Nanobody edits against a Parvarchaeum MIP18 family-like protein

The target is a MIP18 family-like domain-containing protein from Parvarchaeum, or possibly one domain of it.

Target sequence: MEIKVKEEDVIKGLKQCYDPEIPANIYDLGLVYKIEINGTEVNIVMTLTSPFCPVTDYLVEDIRGKVMDFSGATKVNIDITFDPPWTKDNMTDEARAELGI

Starting nanobody: QVQLQESGGGLVQAGGSLRLSCAASGTISRILAMGWYRQAPGKEREFVAAIDIGGKTKYADSVKGRFTISRDNAKNTVYLQMNSLKPEDTAVYYCAVYTFDRRLNRPPVYWGQGTQVTVSS

The two are predicted to dock like this:
Amino acid sequence: MEIKVKEEDVIKGLKQCYDPEIPANIYDLGLVYKIEINGTEVNIVMTLTSPFCPVTDYLVEDIRGKVMDFSGATKVNIDITFDPPWTKDNMTDEARAELGI
Amino acid sequence: QVQLQESGGGLVQAGGSLRLSCAASGTISRILAMGWYRQAPGKEREFVAAIDIGGKTKYADSVKGRFTISRDNAKNTVYLQMNSLKPEDTAVYYCAVYTFDRRLNRPPVYWGQGTQVTVSS
């Protein structure tokens, strides 16, 4: 039986991935701009808190693995963009509570 | 637990050179990258340079051609050779170490306590 990828399961995977400098998950930080699901393929457009992050490749691989594990996706494509740039206003209420702000 | 010891800061005249070093010790699982940030009085901390485990380097535009980052993997030490120093380079320089434990969901960043670099005109 073919597994249908659900956005809610993709989001669960994203919530397991953390920014290297800010101790909150990347989804609640507002780093994820777009999630597209085409069958078992997931396309993610996202940003980083800093364009100078020296561990971007590591973060991308962590995201890919977590999204595949939680959603059953067979392919995950991640596009890193800085347009628009991230600001602290992008955070969810959950991230603000987690950071105590 | 990772502990960072920075050294090599000081006072130098414009056009001079300094070499910073930062040694990481303690319980070190895997260092993905090491780098340097700086913070001048009244300004936000800004990126200076980083080097990853494979030796790939990244530099802020303001220091390209003047600063060189390197690492000694056997000593878990990162160096910043700073040449052609300008008064604008005056700041506290912080070592940053990026580690990863694949069993955890996030790579931690460890910060040194900083070393003062003062460039007089």

The target site spans loop residues Y18 to E21 and F52 to V55, plus helical D57, Y58, L59 and K66. Numbering is sequential along each chain, with no antibody scheme. All structures and binding effects here are computed predictions that experiments would have to confirm. Each candidate is built on the current lead, initially the starting nanobody.

Candidate 1. P108W replaces a CDR3 proline that only grazes target P20. The predicted verdict: strongly beneficial, and this becomes the current lead. W108 rests on target P23, binder V109 gains a backbone hydrogen bond with target P20, and binder K56 forms a salt bridge with target D57. Removing proline may free the backbone to meet the target loop.

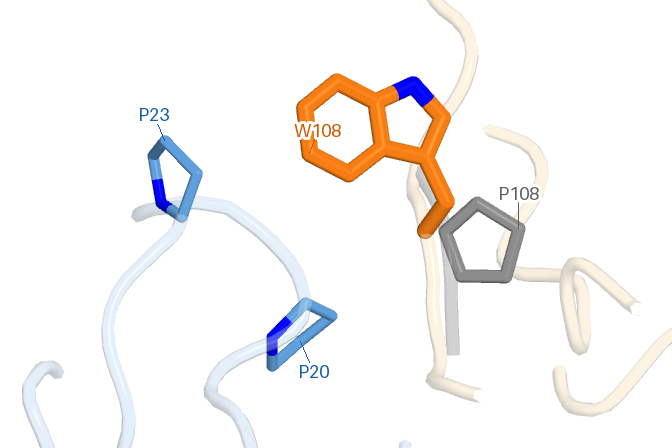
P108W near target P20 and P23, with the old side chain gray, the new one orange and target residues blue. In every panel, a dashed line is a polar contact in that particular model; the text follows the consensus of the predictions, so the two can differ.

Candidate 2. R106W changes a CDR3 arginine lying against target Y18 and P23. Swap it in and the nanobody ends up a weaker predicted binder, so the lead stays. Tryptophan reaches target C17, Y18, L59, D62, I63 and K66, but binder K56 loses its salt bridge and binder F100 leaves target Y58. Fitting the large ring probably costs more than it returns.

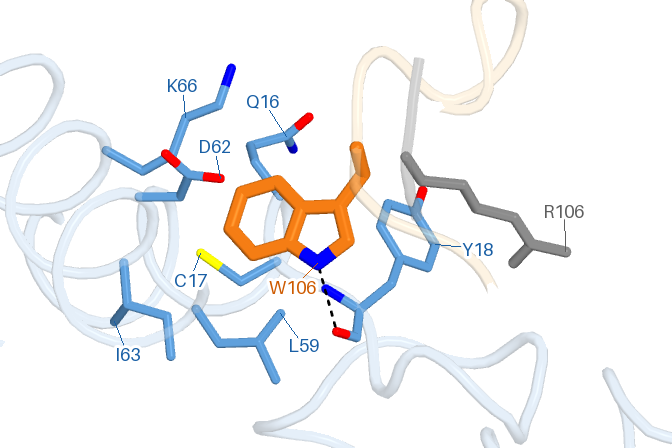
R106W among target C17, Y18, L59, D62, I63 and K66.

Candidate 3. D52N neutralizes a CDR2 aspartate close to the like charge of target D57. Following this edit, the modelled complex is about equally stable, and the lead is unchanged. Asparagine only brushes target P54 and D57, and the repulsion apparently costs little.

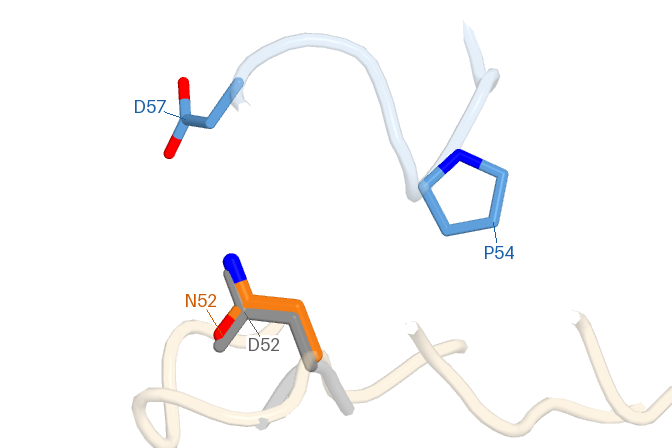
D52N beside target P54 and D57.

Candidate 4. R106F+P107R alters the arginine on target Y18 and P23 and the CDR3 proline on target Y18, P20 and Y58. Given these edits, expected binding is diminished, and neither is kept. F106 holds target Y18, but R107 finds no steady partner and binder K56 loses its salt bridge. A charge may suit this nonpolar patch poorly, though either edit could be responsible.

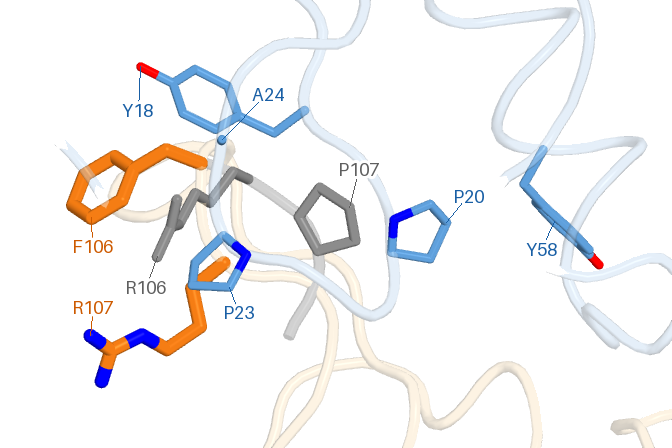
R106F+P107R with target Y18, P20, P23 and Y58.

Candidate 5. K58Q+W108K changes a CDR2 lysine hydrogen-bonded to the backbone of target C53, and the tryptophan on target P23. Introduced into the current lead, the pair produces a predicted gain in binding and is carried forward. Binder Q58 keeps the bond, while K108 just skims target P20. The contacts do not explain the gain, but they suggest that candidate 1 owes more to losing proline than to adding tryptophan.

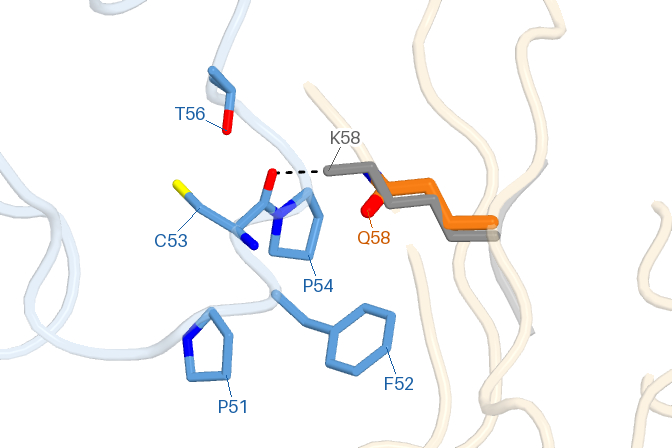
K58Q near target F52, C53 and P54.

Candidate 6. Y98W+K108M+V109F edits CDR3, where Y98 sits on target P20, P54 and V55, K108 skims target P20, and V109 bonds to that proline's backbone and touches target E21. The computed verdict: detrimental, so the lead stands. W98 and F109 both contact target E21, but the backbone bond is lost, along with the polar links from binder K56 and Q58. The larger rings may push the loop out of position.

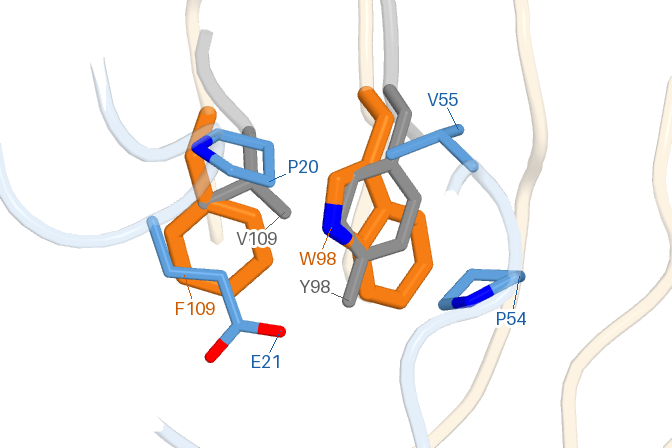
Y98W+V109F against target P20, E21, P54 and V55.

Candidate 7. Y98L alone replaces the tyrosine on target P20, P54 and V55. Swap in leucine and predicted binding ends up far weaker; the edit is dropped. L98 no longer reaches target P54, binder L32 leaves target V55, and binder Q58 loses its hydrogen bond. The long, flat tyrosine seems to bridge the two target loops as leucine cannot.

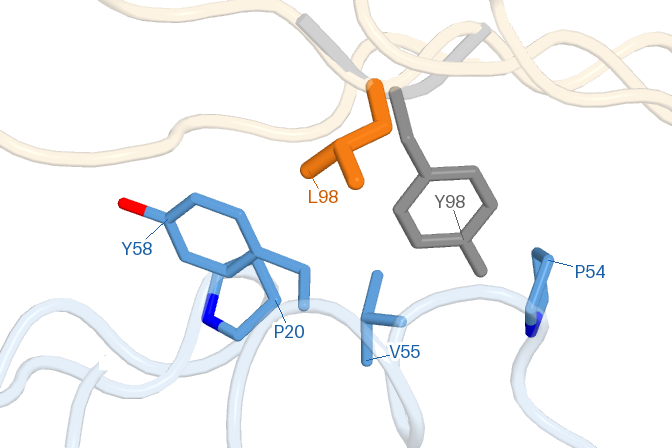
Y98L with target P20, P54, V55 and Y58.

Candidate 8. D52E+Y98D lengthens the acid near target D57 and replaces the same bridging tyrosine. Following these edits, the complex is predicted to be far less stable, and the lead stays. No reliable pose emerges, so new contacts are unknown. Burying a carboxylate against proline and valine is a plausible cost, although the edits are not separated.

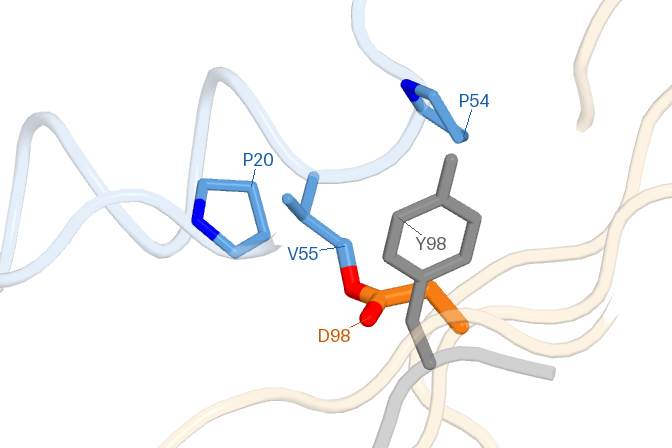
Y98D with target P20, P54 and V55.

Candidate 9. I53S+F100Y+P107I changes a CDR2 isoleucine without a steady contact, a CDR3 phenylalanine on target Y58, and the proline on target Y18, P20 and Y58. Given these edits, expected binding is improved, and all three enter the current lead. S53 hydrogen-bonds to target Y58 while Y100 comes away, I107 covers target P20, Y58 and L59, and the backbone of binder N105 bonds to target K66. These gains may outweigh losses such as the bond from binder Q58, but no single edit can be credited.

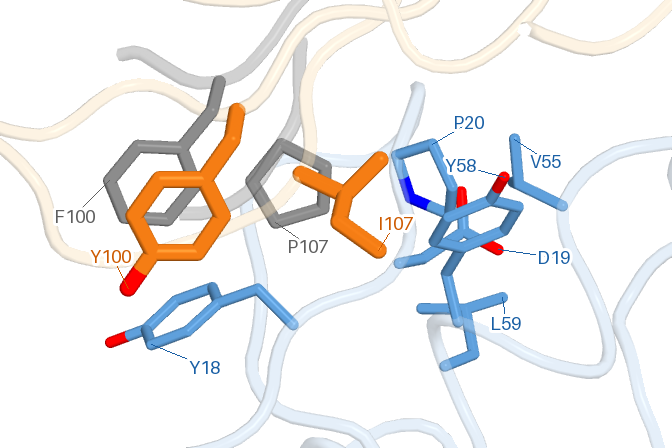
F100Y+P107I near target Y18, P20, Y58 and L59.

Candidate 10. Y98N+R106K replaces the tyrosine on target P20, P54 and V55 and the arginine on target Y18. Introduced into the current lead, the pair produces a large predicted loss in binding and is discarded. The nanobody cannot be placed with confidence. Small, polar asparagine probably fails to cover the nonpolar patch, though lysine may contribute.

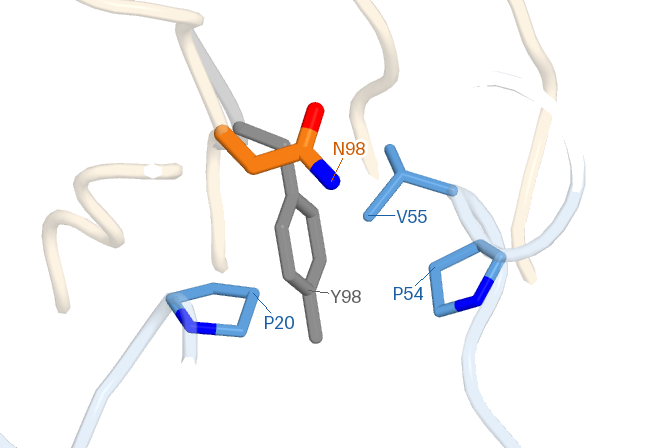
Y98N laid onto the earlier design's pose, with target P20, P54 and V55.

Candidate 11. D52V+Q58V+V109I changes two CDR2 residues, one grazing target Y58 and the other target C53 and P54, plus the valine on target P20 and E21. The predicted verdict: detrimental, and nothing is kept. V52 meets target Y58 and V58 lacks a steady partner. I109 keeps the packing but loses the backbone bond, and the salt bridge from binder framework R45 to target E21 disappears. Added nonpolar contact apparently cannot replace those polar links.

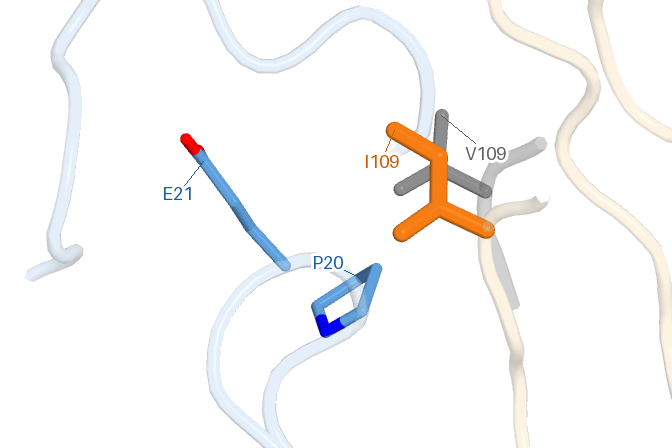
V109I beside target P20 and E21.

Candidate 12. N105V+V109G edits the CDR3 asparagine whose backbone bonds to target K66, and the same valine. Swap these in and the nanobody ends up a weaker binder by prediction, leaving the lead in place. Both backbone bonds survive, but glycine gives up the packing on target P20 and E21, and binder R45 loses its salt bridge. Position 109 likely needs its side chain too.

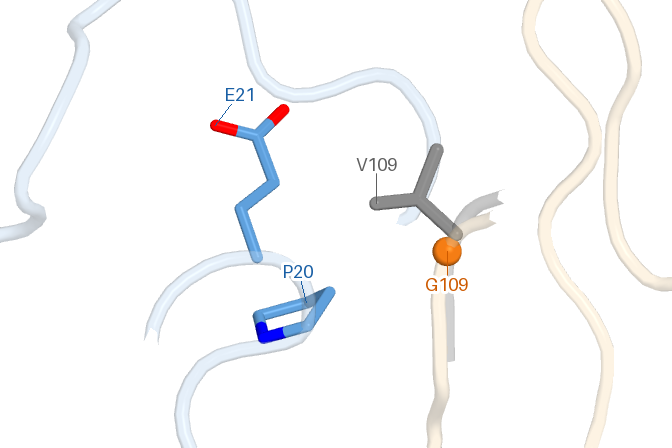
V109G beside target P20 and E21.

Candidate 13. L32N+A33I+Y98V changes a CDR1 leucine on target Y58, the adjacent alanine that brushes target P54 and V55, and the bridging tyrosine. Following these edits, the modelled complex is far less stable, and the lead holds. There is no dependable pose. Valine may be too short to span the loops, and the CDR1 edits could add to the loss.

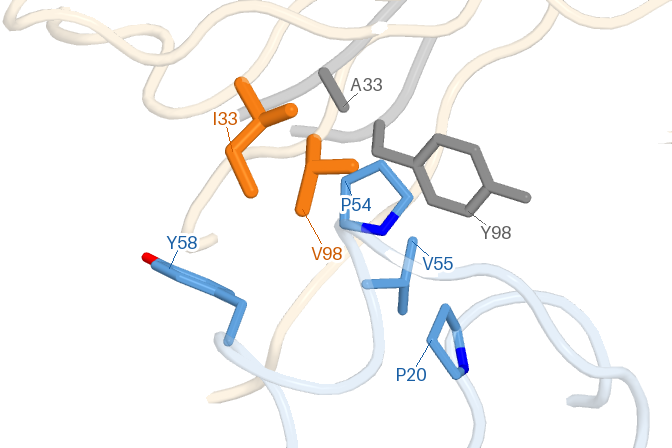
A33I+Y98V with target P20, P54, V55 and Y58.

Candidate 14. I107F enlarges the residue on target P20, Y58 and L59. Given this edit, expected binding is diminished, so isoleucine stays. The ring also reaches target D62. Meanwhile target E21 gains hydrogen bonds from binder Y37 and Y98 but loses its salt bridge with binder R45 and its packing with binder W111. The bulk seems to shift the interface into a less favorable arrangement.

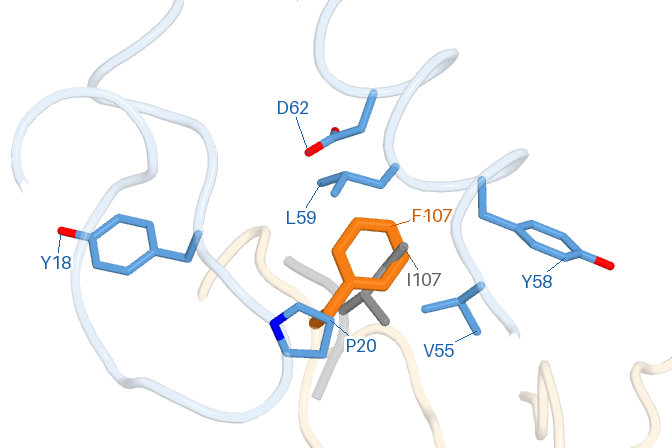
I107F among target P20, Y58, L59 and D62.

Candidate 15. R30V+Y98R+N105E replaces a CDR1 arginine grazing target Y58, the bridging tyrosine, and the asparagine at target K66. Introduced into the current lead, they produce a large computed loss in binding and are dropped. The pose is too uncertain to read, but arginine at 98 would probably bury a charge against nonpolar surface.

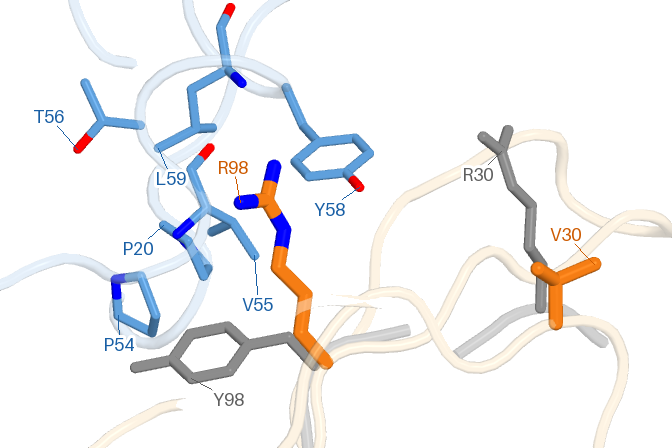
R30V+Y98R laid onto the earlier design's pose, with target P20, P54, V55 and Y58.

Candidate 16. N105V+I107R changes the asparagine at target K66 and the isoleucine on target P20, Y58 and L59. The predicted verdict: strongly detrimental, and the lead is retained. No trustworthy pose results. Since V105 keeps its backbone bond in candidate 12, the charge at 107 is the likelier cause.

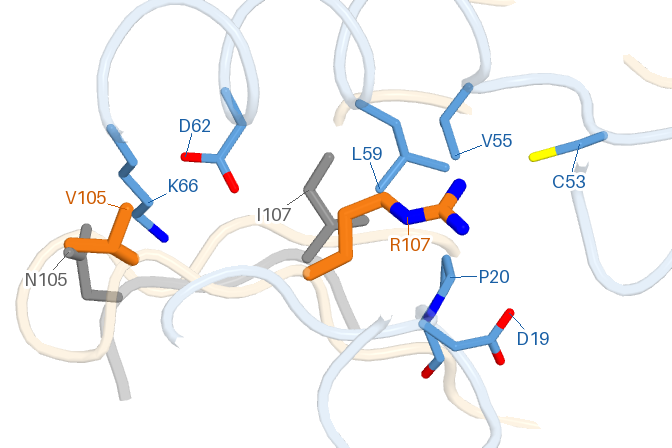
N105V+I107R laid onto the earlier design's pose, with target P20, L59, D62 and K66.

Candidate 17. Y98H+K108R replaces the bridging tyrosine and the lysine skimming target P20. Swap them in and modelled binding ends up weaker; neither is adopted. H98 still touches target P20, P54 and V55 and R108 stays peripheral, but binder V109 loses its packing on target P20. A smaller, more polar ring may only partly stand in for tyrosine.

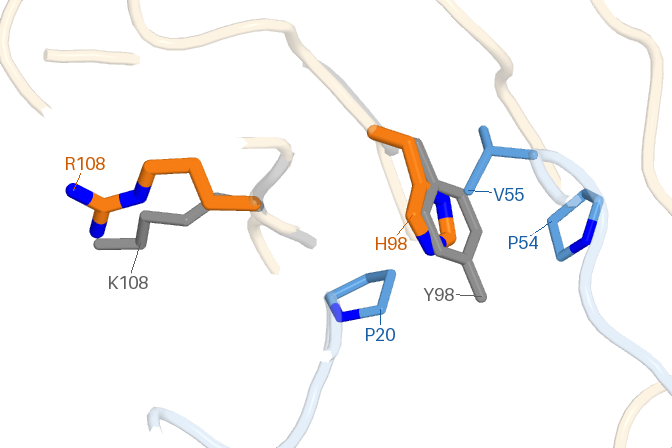
Y98H+K108R with target P20, P54 and V55.

Candidate 18. D52N+I107F changes the aspartate grazing target Y58 and the isoleucine on target P20, Y58 and L59. Following these edits, the predicted complex is less stable, and the lead stays. The rearrangement around target E21 seen in candidate 14 recurs, and binder V109 also loses its backbone bond. With D52N about neutral earlier, phenylalanine is the probable cause.

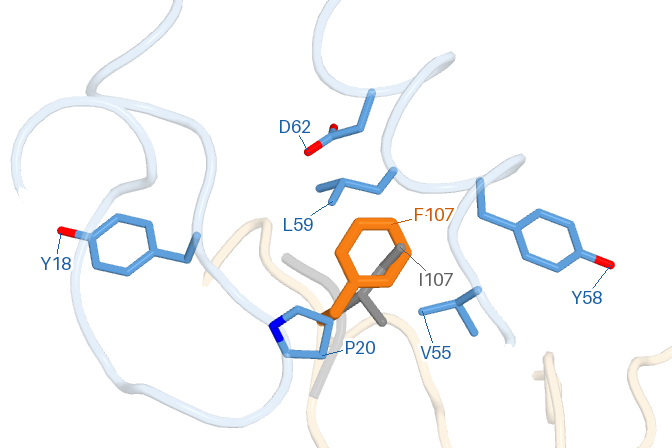
I107F with target P20, Y58, L59 and D62.

The best design overall is candidate 9, carrying I53S+K58Q+F100Y+P107I+P108K relative to the start. Its predicted binding is far better than the starting nanobody's, and its interface is modelled with confidence.

Final sequence: QVQLQESGGGLVQAGGSLRLSCAASGTISRILAMGWYRQAPGKEREFVAAIDSGGKTQYADSVKGRFTISRDNAKNTVYLQMNSLKPEDTAVYYCAVYTYDRRLNRIKVYWGQGTQVTVSS

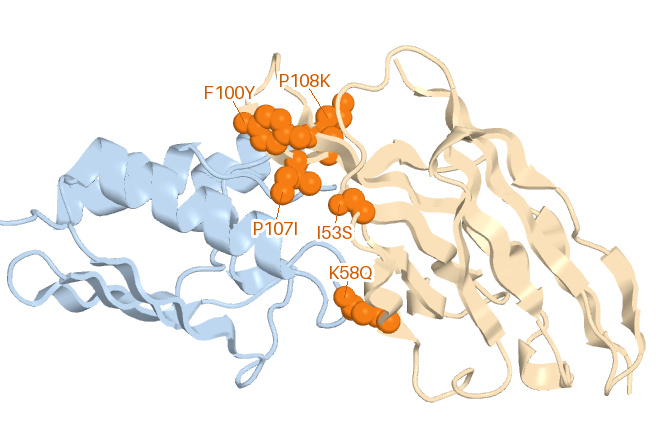
The whole final complex, with the target pale blue, the binder pale orange and side chains that differ from the start as orange spheres.

The predictions favor a closely fitted, largely nonpolar CDR3 core. It has tyrosine at 98 across target P20, P54 and V55, isoleucine at 107 against target P20, Y58 and L59, and valine at 109 both packing on target P20 and bonding to its backbone. Position 108 appears to benefit mainly from not being proline. Around this core, binder L32, F47, A50 and R106 rest on target Y58, F52, P54 and Y18, respectively.

The favored polar links run from binder R45 and W111 to target E21, binder K56 to target D57, binder S53 to target Y58, and the backbone of binder N105 to target K66. The predictions disfavor replacing binder Y98, especially with a nonaromatic residue, and putting a charge or an aromatic ring at 107. Candidates with an aromatic at 106 or a different size of side chain at 109 also fare worse. Extra contacts from bulkier side chains tend not to help when they displace these polar links.